# Side-chain recognition between an antibody Fv and a ProP effector

The target, a ProP effector from Niveibacterium or possibly one domain of it: MFRAWQPLAIGVDKQLIALHPEFPVKALKTALLIHTRSLPYYRNMAKATQRFALDGSIAGEVTDQQRKYASEQIGEIQRKRAEARRAAEEAEKARKAEELRQQKLQLLVSKFGGDKT

The starting antibody Fv: VH: QVQLQQSGPRLVRPSQTLSLTCAISGDSVSANGDGWSWIRQSPSRGLEWLGRTQVFELVFNDYAVSVKSRITVNPDTSRNQFTLQLNSVTPEDTALYYCARDIDDGNWFYFGGFEYWGQGTLVTVSS VL: QSALTQPASVSGSPGQSITISCTGTSSDIGGDDYVNWYQQHPDKAPKVLLYEVNQRPSGVSSRFSGSKSGNTASLTISGLQAEDQADYHCSSATDGYHVVFGGGTKLTVL

Modelled complex:
């Protein structure tokens, strides 16, 4: 079920908790949150009409408003990832510029530091 | 165990931005699965959920339709707090503002409830 | 503009049972079991009484119970006491991610 990124039935969190008493409840809910807020899941939600229980049976519907929400989240995730990439590129440029500045300062110090006799 | 302490100005002029801060102790604003919300209360509208921030892989925000065009809720992991900014306020934004912790259920993004609340900040919007 | 309808006020005498309703739609109350109830005394923040329709947090009296049928959730307070005089609010999620509250109910203990 999870590999196919199918829309999950309402209450699947309670089913997972009952099936896996060996795991902390918060860990199961966190894993489910990560899964259902991922790009593959939202892409499936944006075009789906049905929800599925853990056993693969049809268990509810996806509404027009839920499809619209998923589409908006796809855009938001893509925008935030683009912003993060640009910020990382700028940070890398700044780090390299600082490394170059330090290299030039070290060269300058070594060139003139030997004169002090 | 979890405690929420609010701060911010109590008087804001119309058309300005209302800004409030909620400091968290006993938990982390970036804890997995937790939502951090702002809720307000007025005599005419009762309790009104305004918005939520969640921090896990990315920052996710959900906002009430009534304020979506004017609201921003931001986490601050370095100070372990989250903030509300509500732009272009009018006297109808006069209310008692609360911060609260809620949990996204993951499947439906439903929240199990608001189990921890800040002390409340009465914000008056007037000239 | 609450999406959930509660009676504006209810009253009861000590020892009686009272019920407060919270009516929504199939998109919120009727769609799942994520209905919550809050008690609010004057000048205090709301305090959660029940979550997930009928689950009581530690420290909440068993006099408070909850149920749901169709699009209506109910809070029942048995053995009514003077300290139960307060405002009561319900909440639910709409369409999986937005939270809505009822208009609130003022309980008067006569």
């Amino acid at each position: 079920m999870f590999r196919a990124w199918q829309p999950l039935a309402i209450g699947v969190d309670k089913q997972l908790i009952a099936l896996h008493p060996e795991f902390p409840v918060k860990a199961l809910k966190t894993a489910l949150l990560i899964h259902t807020r991922s790009l593959p899941y939202y892409r499936n939600m944006a075009k789906a009409t049905q929800r599925f229980a853990l056993d693969g049976s049809i268990a509810g519907e996806v509404t027009d408003q839920q499809r619209k929400y998923a589409s908006e989240q796809i855009g938001e995730i893509q925008r935030k990832r683009a912003e993060a990439r640009r910020a990382a590129e700028e940070a890398e440029k700044a780090r390299k510029a600082e490394e170059l500045r330090q290299q030039k300062l070290q060269l300058l110090v070594s060139k003139f530091g030997g004169d002090k006799t | 165990q979890v405690q929420l302490q609010q701060s911010g100005p109590r008087l804001v002029r119309p058309s300005q931005t209302l800004s409030l801060t909620c400091a968290i102790s006993g938990d982390s604003v970036s804890a997995n699965g937790d939502g951090w919300s702002w809720i307000r209360q007025s005599p005419s509208r009762g309790l009104e959920w305004l918005g939520r921030t969640q921090v896990f892989e990315l920052v996710f925000n959900d906002y009430a339709v009534s304020v979506k065009s004017r609201i921003t809720v931001n986490p601050d992991t370095s100070r372990n707090q989250f903030t509300l900014q509500l732009n272009s306020v009018t006297p109808e934004d006069t209310a008692l503002y609360y911060c609260a912790r809620d949990i996204d259920d993951g499947n439906w993004f439903y929240f199990g409830g608001f189990e921890y609340w800040g002390q409340g900040t009465l914000v008056t919007v007037s000239s | 503009q609450s999406a959930l309808t509660q009676p504006a006020s209810v009253s009861g005498s000590p020892g009686q049972s009272i019920t407060i309703s919270c009516t929504g739609t199939s998109s919120d109350i009727g769609g799942d079991d994520y209905v919550n109830w809050y008690q609010q005394h004057p000048d205090k923040a709301p305090k959660v009484l029940l979550y997930e329709v009928n689950q009581r947090p530690s420290g909440v009296s068993s006099r408070f119970s909850g149920s749901k049928s169709g699009n209506t959730a109910s809070l029942t307070i048995s053995g009514l006491q003077a300290e139960d005089q307060a405002d009561y609010h319900c909440s639910s999620a709409t369409d999986g991610y937005h939270v809505v509250f009822g208009g609130g109910t003022k309980l008067t203990v006569l």

Heavy- and light-chain residues carry the prefixes H: and L:, and target residues have none. Numbering is sequential along each chain.

The site is mainly helical. One stretch presents the basic K26, K29 and R37 around the hydrophobic L32 and L33, another runs from Q65 through Y69 and I77 to K80, and a loop containing I10 leads into D13 and K14.

All structures and changes in binding described here are predictions, with no measurement behind them. Each step modifies the best design so far, the incumbent, and is judged against it.

## 1. H:D34W and H:F56E

With H:D34W and H:F56E, predicted affinity decreases. In the incumbent, H:D34 forms a salt bridge with K26 and H:F56 rests against L33. The variant cannot be placed reliably, but losing a charge pair and bringing a carboxylate toward a leucine are both plausible costs.

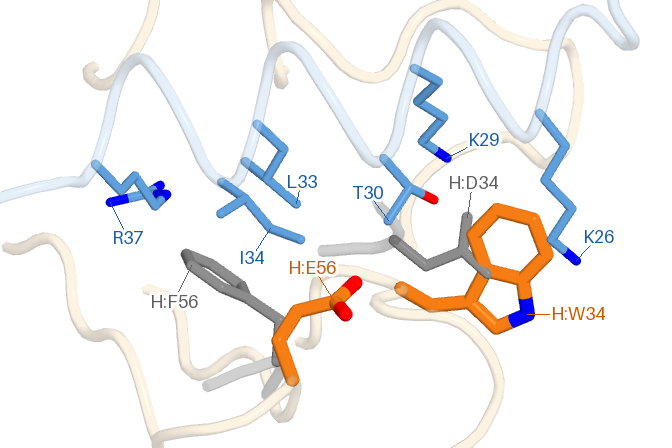
H:F56E and H:D34W, with old side chains gray, new ones orange, and target residues including K26, L33 and R37 blue. These views use one predicted model apiece and draw its polar contacts as dashes; the text goes by what most predictions agree on, which may be fewer bonds.

## 2. H:D34W and H:N61Y

Pairing H:D34W with H:N61Y is disfavored by the calculation. The acidic partner of K26 is again removed, while H:N61, which only grazes K80, becomes a bulky aromatic residue. No dependable structure emerges, and the two effects cannot be separated.

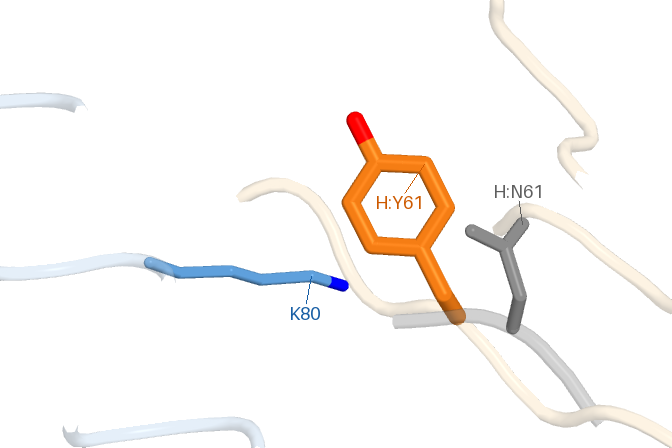
H:N61Y beside target K80.

## 3. H:D34G and L:Y34D

The replacements H:D34G and L:Y34D are predicted to be deleterious. Glycine cannot form the salt bridge to K26, and aspartate lacks the ring that L:Y34 lays against K14. The new geometry is uncertain, but any attraction between that aspartate and K14 appears insufficient to compensate.

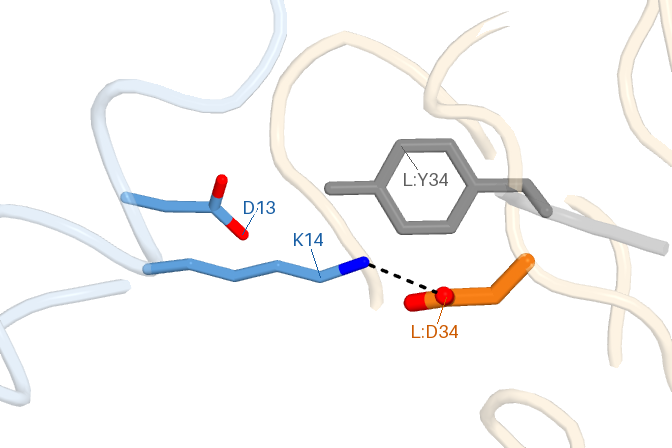
L:Y34D with target D13 and K14.

## 4. H:D104I and L:D32Y

When H:D104I and L:D32Y are introduced, the modelled interface improves. H:D104 has no lasting partner, whereas isoleucine reaches L33. L:D32 only brushes I10, whereas tyrosine packs against it and hydrogen-bonds to Q66.

Elsewhere, L:D95 gains a hydrogen bond to Q66, H:F109 leaves T36, and the salt bridge from L:E52 to K14 opens. Exchanging underused carboxylates for groups that cover hydrophobic surface probably outweighs these losses, although neither replacement can be credited alone. Both are carried forward.

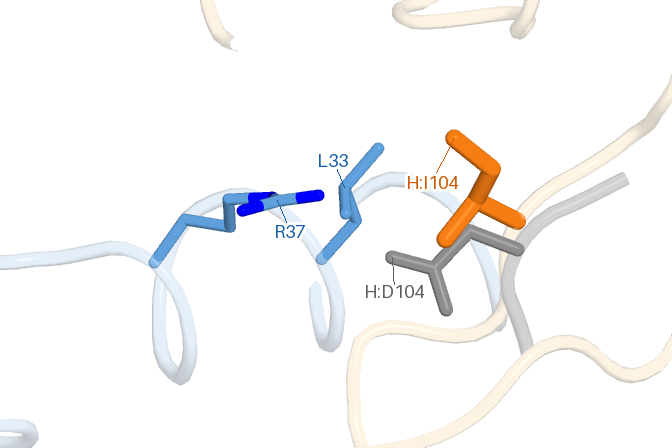
H:D104I with target L33 and R37.

## 5. H:N32F and H:F60D

Predicted affinity decreases sharply with H:N32F and H:F60D. In the incumbent, H:N32 lies against K26 and makes a backbone hydrogen bond with T30, while H:F60 contacts R37 and I77. The variant has no convincing binding mode. An aromatic ring can cover both an arginine and an aliphatic side chain, and a short carboxylate is probably a poor substitute.

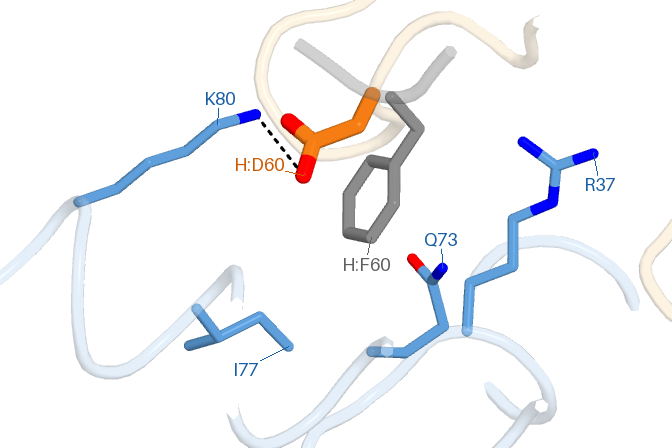
H:F60D among target R37, Q73, I77 and K80.

## 6. H:E57D

The single replacement H:E57D is predicted to be neutral. Neither acid holds a persistent contact with the target, so removing a methylene group presumably changes little. The incumbent keeps its glutamate.

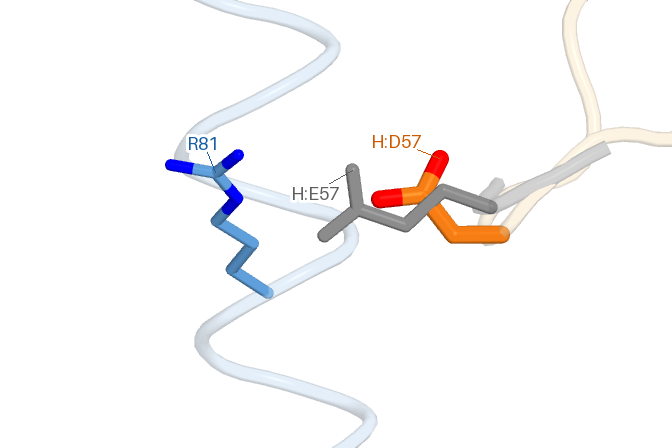
H:E57D with target R81.

## 7. H:F56L

H:F56L is favored by the calculation and joins the incumbent. Leucine packs against L33 and R37, just as phenylalanine does at this stage, and the salt bridge between L:E52 and K14 returns. The smaller, branched side chain may let the domains settle more comfortably, but the unchanged local contacts do not themselves explain the gain.

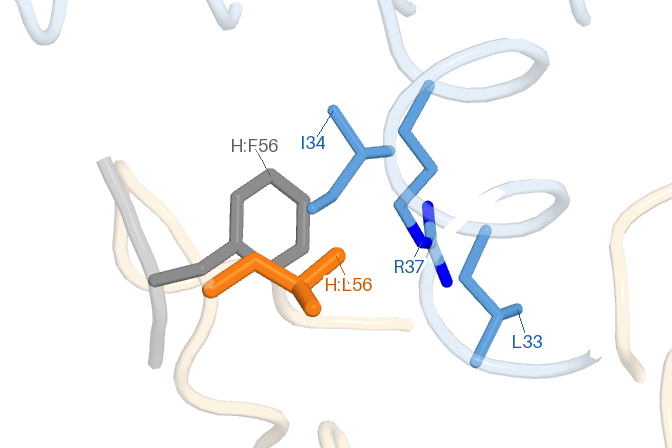
H:F56L with target L33, I34 and R37.

## 8. H:F60E and L:Y97I

Together, H:F60E and L:Y97I are predicted to be severely damaging. Both original rings lie against R37, with H:F60 also touching I77 and L:Y97 touching Y69. The variant's contacts cannot be assigned with confidence. Stripping the aromatic surroundings from R37 probably costs far more than an opposite charge can repay.

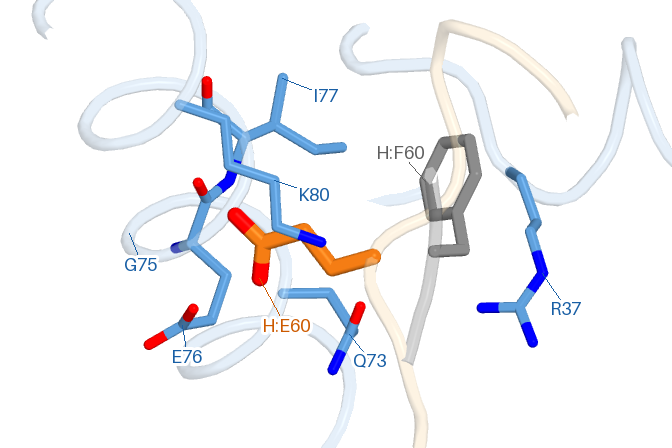
H:F60E, with the variant superimposed on the earlier design's pose, near target R37, E76, I77 and K80.

## 9. H:D105E and L:Y97R

With H:D105E and L:Y97R, the modelled interface deteriorates. H:D105 has no stable contact, and the longer glutamate reaches K29 to pack and form a salt bridge, but also approaches the acidic D13. At L:97, arginine keeps the packing against R37 and hydrogen-bonds to Y42, but gives up Y69 and sets a positive charge beside that of R37.

H:K68 also loses its salt bridge to E72, and L:D95 its packing against Q66. These losses and the like-charge repulsions seem to outweigh the new bonds.

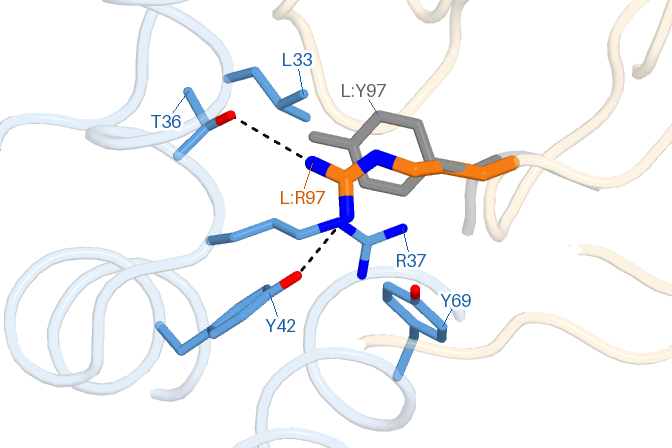
L:Y97R with target R37, Y42 and Y69.

## 10. H:F60D and L:D95N

The calculation strongly disfavors H:F60D combined with L:D95N. The ring spanning R37 and I77 is removed, as is the charge of L:D95, which lies against Q65 and Q66 and hydrogen-bonds to the latter. No trustworthy complex is obtained. Since asparagine preserves size and can still hydrogen-bond, the missing ring is the likelier cause.

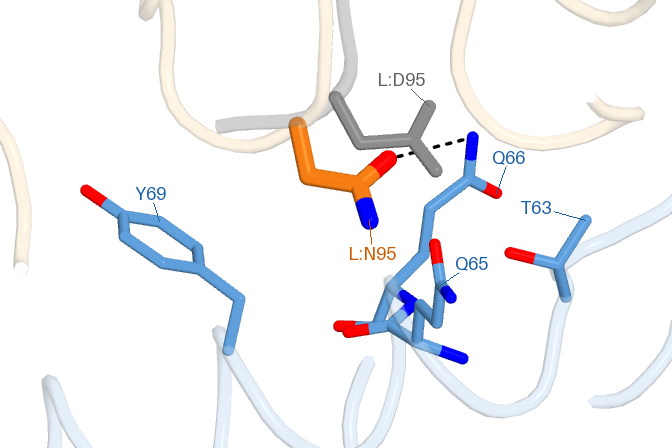
L:D95N with target T63, Q65, Q66 and Y69.

## 11. H:N32Y and H:F60E

H:N32Y and H:F60E bring a large decrease in predicted affinity. Tyrosine may crowd the place where H:N32 meets K26 and T30, and glutamate is ill suited to covering I77, although the variant's placement is unresolved. An acid at H:60 has now fared badly alongside several different replacements, which implicates that position without isolating it.

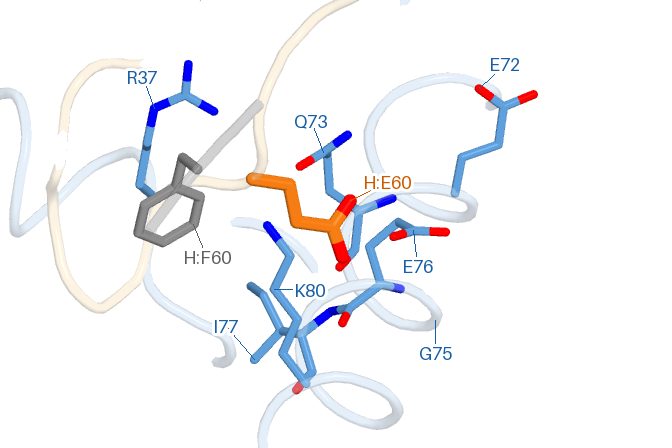
H:F60E, with the variant overlaid on the earlier design's pose, among target R37, E72, E76 and I77.

## 12. H:N107S and H:W108I

With H:N107S and H:W108I, predicted affinity increases. The original residues only skim the target, H:N107 at D13 and H:W108 at K29. Serine now hydrogen-bonds to D13, while isoleucine makes a backbone hydrogen bond with D13 and nestles among D13, K29, L32 and L33.

In the same CDR-H3 loop, H:I104 gains packing against K26 and H:G106 a backbone hydrogen bond with K29. Farther away, H:D62 closes against Y69. The smaller side chains apparently let the loop seat more closely, and the pair enters the incumbent together.

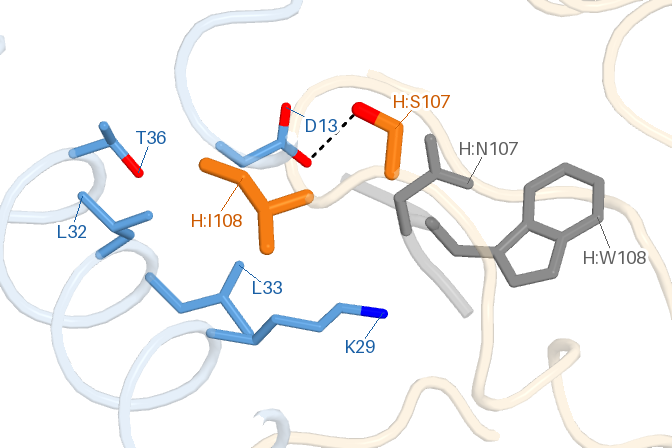
H:W108I and H:N107S, with the old binder superimposed on the new pose, near target D13, K29, L32 and L33.

## 13. H:L58V

H:L58V is predicted to be tolerated, without clear advantage. Packing at this position shifts from I77 to K80. H:E57 gains a salt bridge to R81 and H:N61 a hydrogen bond to K80, while H:I104 loses a backbone hydrogen bond with K29 and L:D95 a hydrogen bond to T63. The exchanges appear to cancel, and leucine stays.

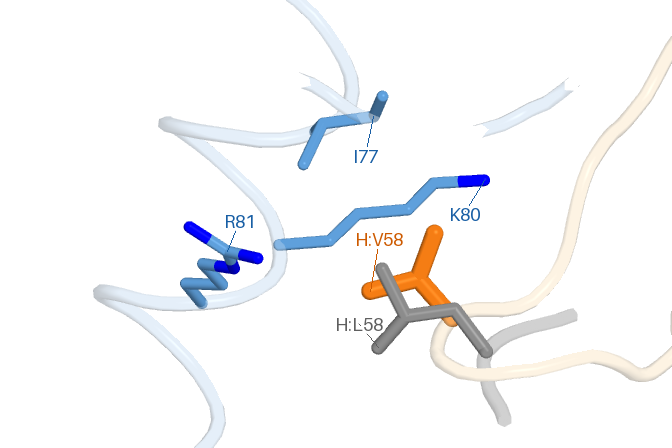
H:L58V with target I77, K80 and R81.

## 14. H:L56N and H:G106N

The combination of H:L56N and H:G106N is predicted to be highly deleterious. Where H:L56 covers L33 and R37, asparagine makes only glancing contact with I34. At H:106, asparagine packs against and hydrogen-bonds to K29, in place of glycine's backbone bond.

Although H:I108 gains contact with T36, H:N32 loses its backbone bond with T30, H:D62 its packing against Y69, and H:I104 its contact with K26. Lost hydrophobic cover at H:56 is a likely cause, but the loop may also miss the flexibility of glycine.

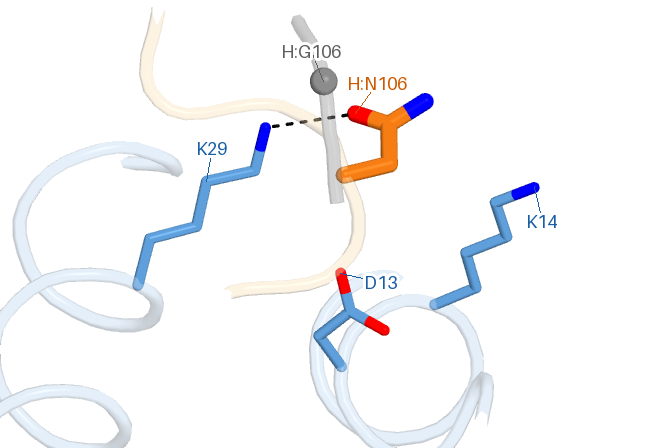
H:G106N with target D13, K14 and K29.

## 15. H:L58Q and H:F60T

H:L58Q with H:F60T is disfavored by the calculation. Glutamine preserves leucine's contact with I77 and adds a hydrogen bond to the R37 backbone, and H:L56 gains packing against I34. Threonine still touches R37 but falls short of I77, suggesting that the additions cannot make up for the breadth of the phenyl ring. The incumbent stands.

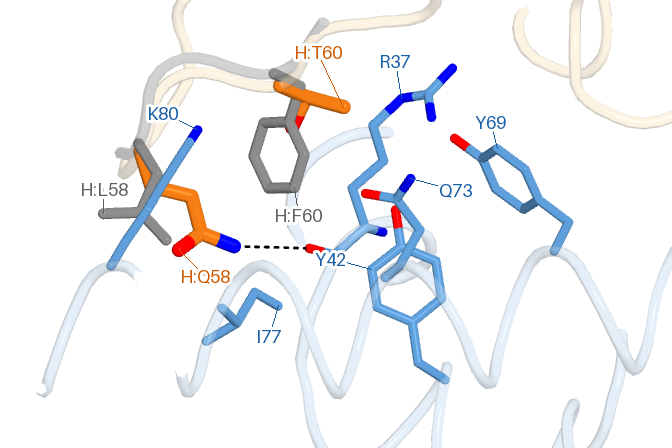
H:F60T and H:L58Q with target R37, Y69, I77 and K80.

## The resulting design

The best design carries H:F56L, H:D104I, H:N107S, H:W108I and L:D32Y. The calculation favors it over the start by a wide margin and models its interface confidently.

Its sequence: VH: QVQLQQSGPRLVRPSQTLSLTCAISGDSVSANGDGWSWIRQSPSRGLEWLGRTQVLELVFNDYAVSVKSRITVNPDTSRNQFTLQLNSVTPEDTALYYCARDIIDGSIFYFGGFEYWGQGTLVTVSS VL: QSALTQPASVSGSPGQSITISCTGTSSDIGGYDYVNWYQQHPDKAPKVLLYEVNQRPSGVSSRFSGSKSGNTASLTISGLQAEDQADYHCSSATDGYHVVFGGGTKLTVL

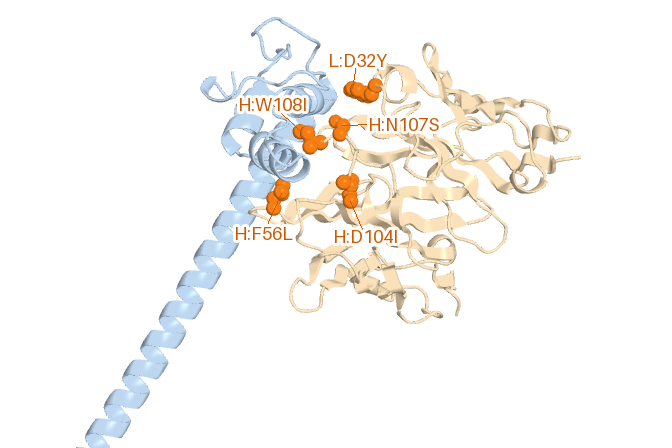
The whole final complex, with the target pale blue, the binder pale orange, and side chains that differ from the start as orange spheres.

## What the target asks of a binder

Around L33, R37 and I77, the predictions favor nonpolar cover, with leucine at H:56, phenylalanine at H:60 and probably tyrosine at L:97. R37 already finds polar partners in H:Q54 and H:D62. There is some latitude nearby, since H:57 accepts either acid and H:58 either leucine or valine.

Between D13 and the K26 to L33 stretch, they favor a closely seated CDR-H3, with isoleucines at H:104 and H:108 and a small hydrogen-bonding residue at H:107. Around I10 they favor aromatic surface, supplied by H:F109, H:Y110, L:Y34 and L:Y32, the last of which also joins L:D95 in bonding to Q66.

The predictions argue against an acid at H:60, a polar residue at H:56, and a positive charge at L:97 beside R37. They also suggest caution in replacing H:D34, although its salt bridge is absent from the final model. Most of these preferences rest on paired replacements, so they are safest applied to whole patches of the interface.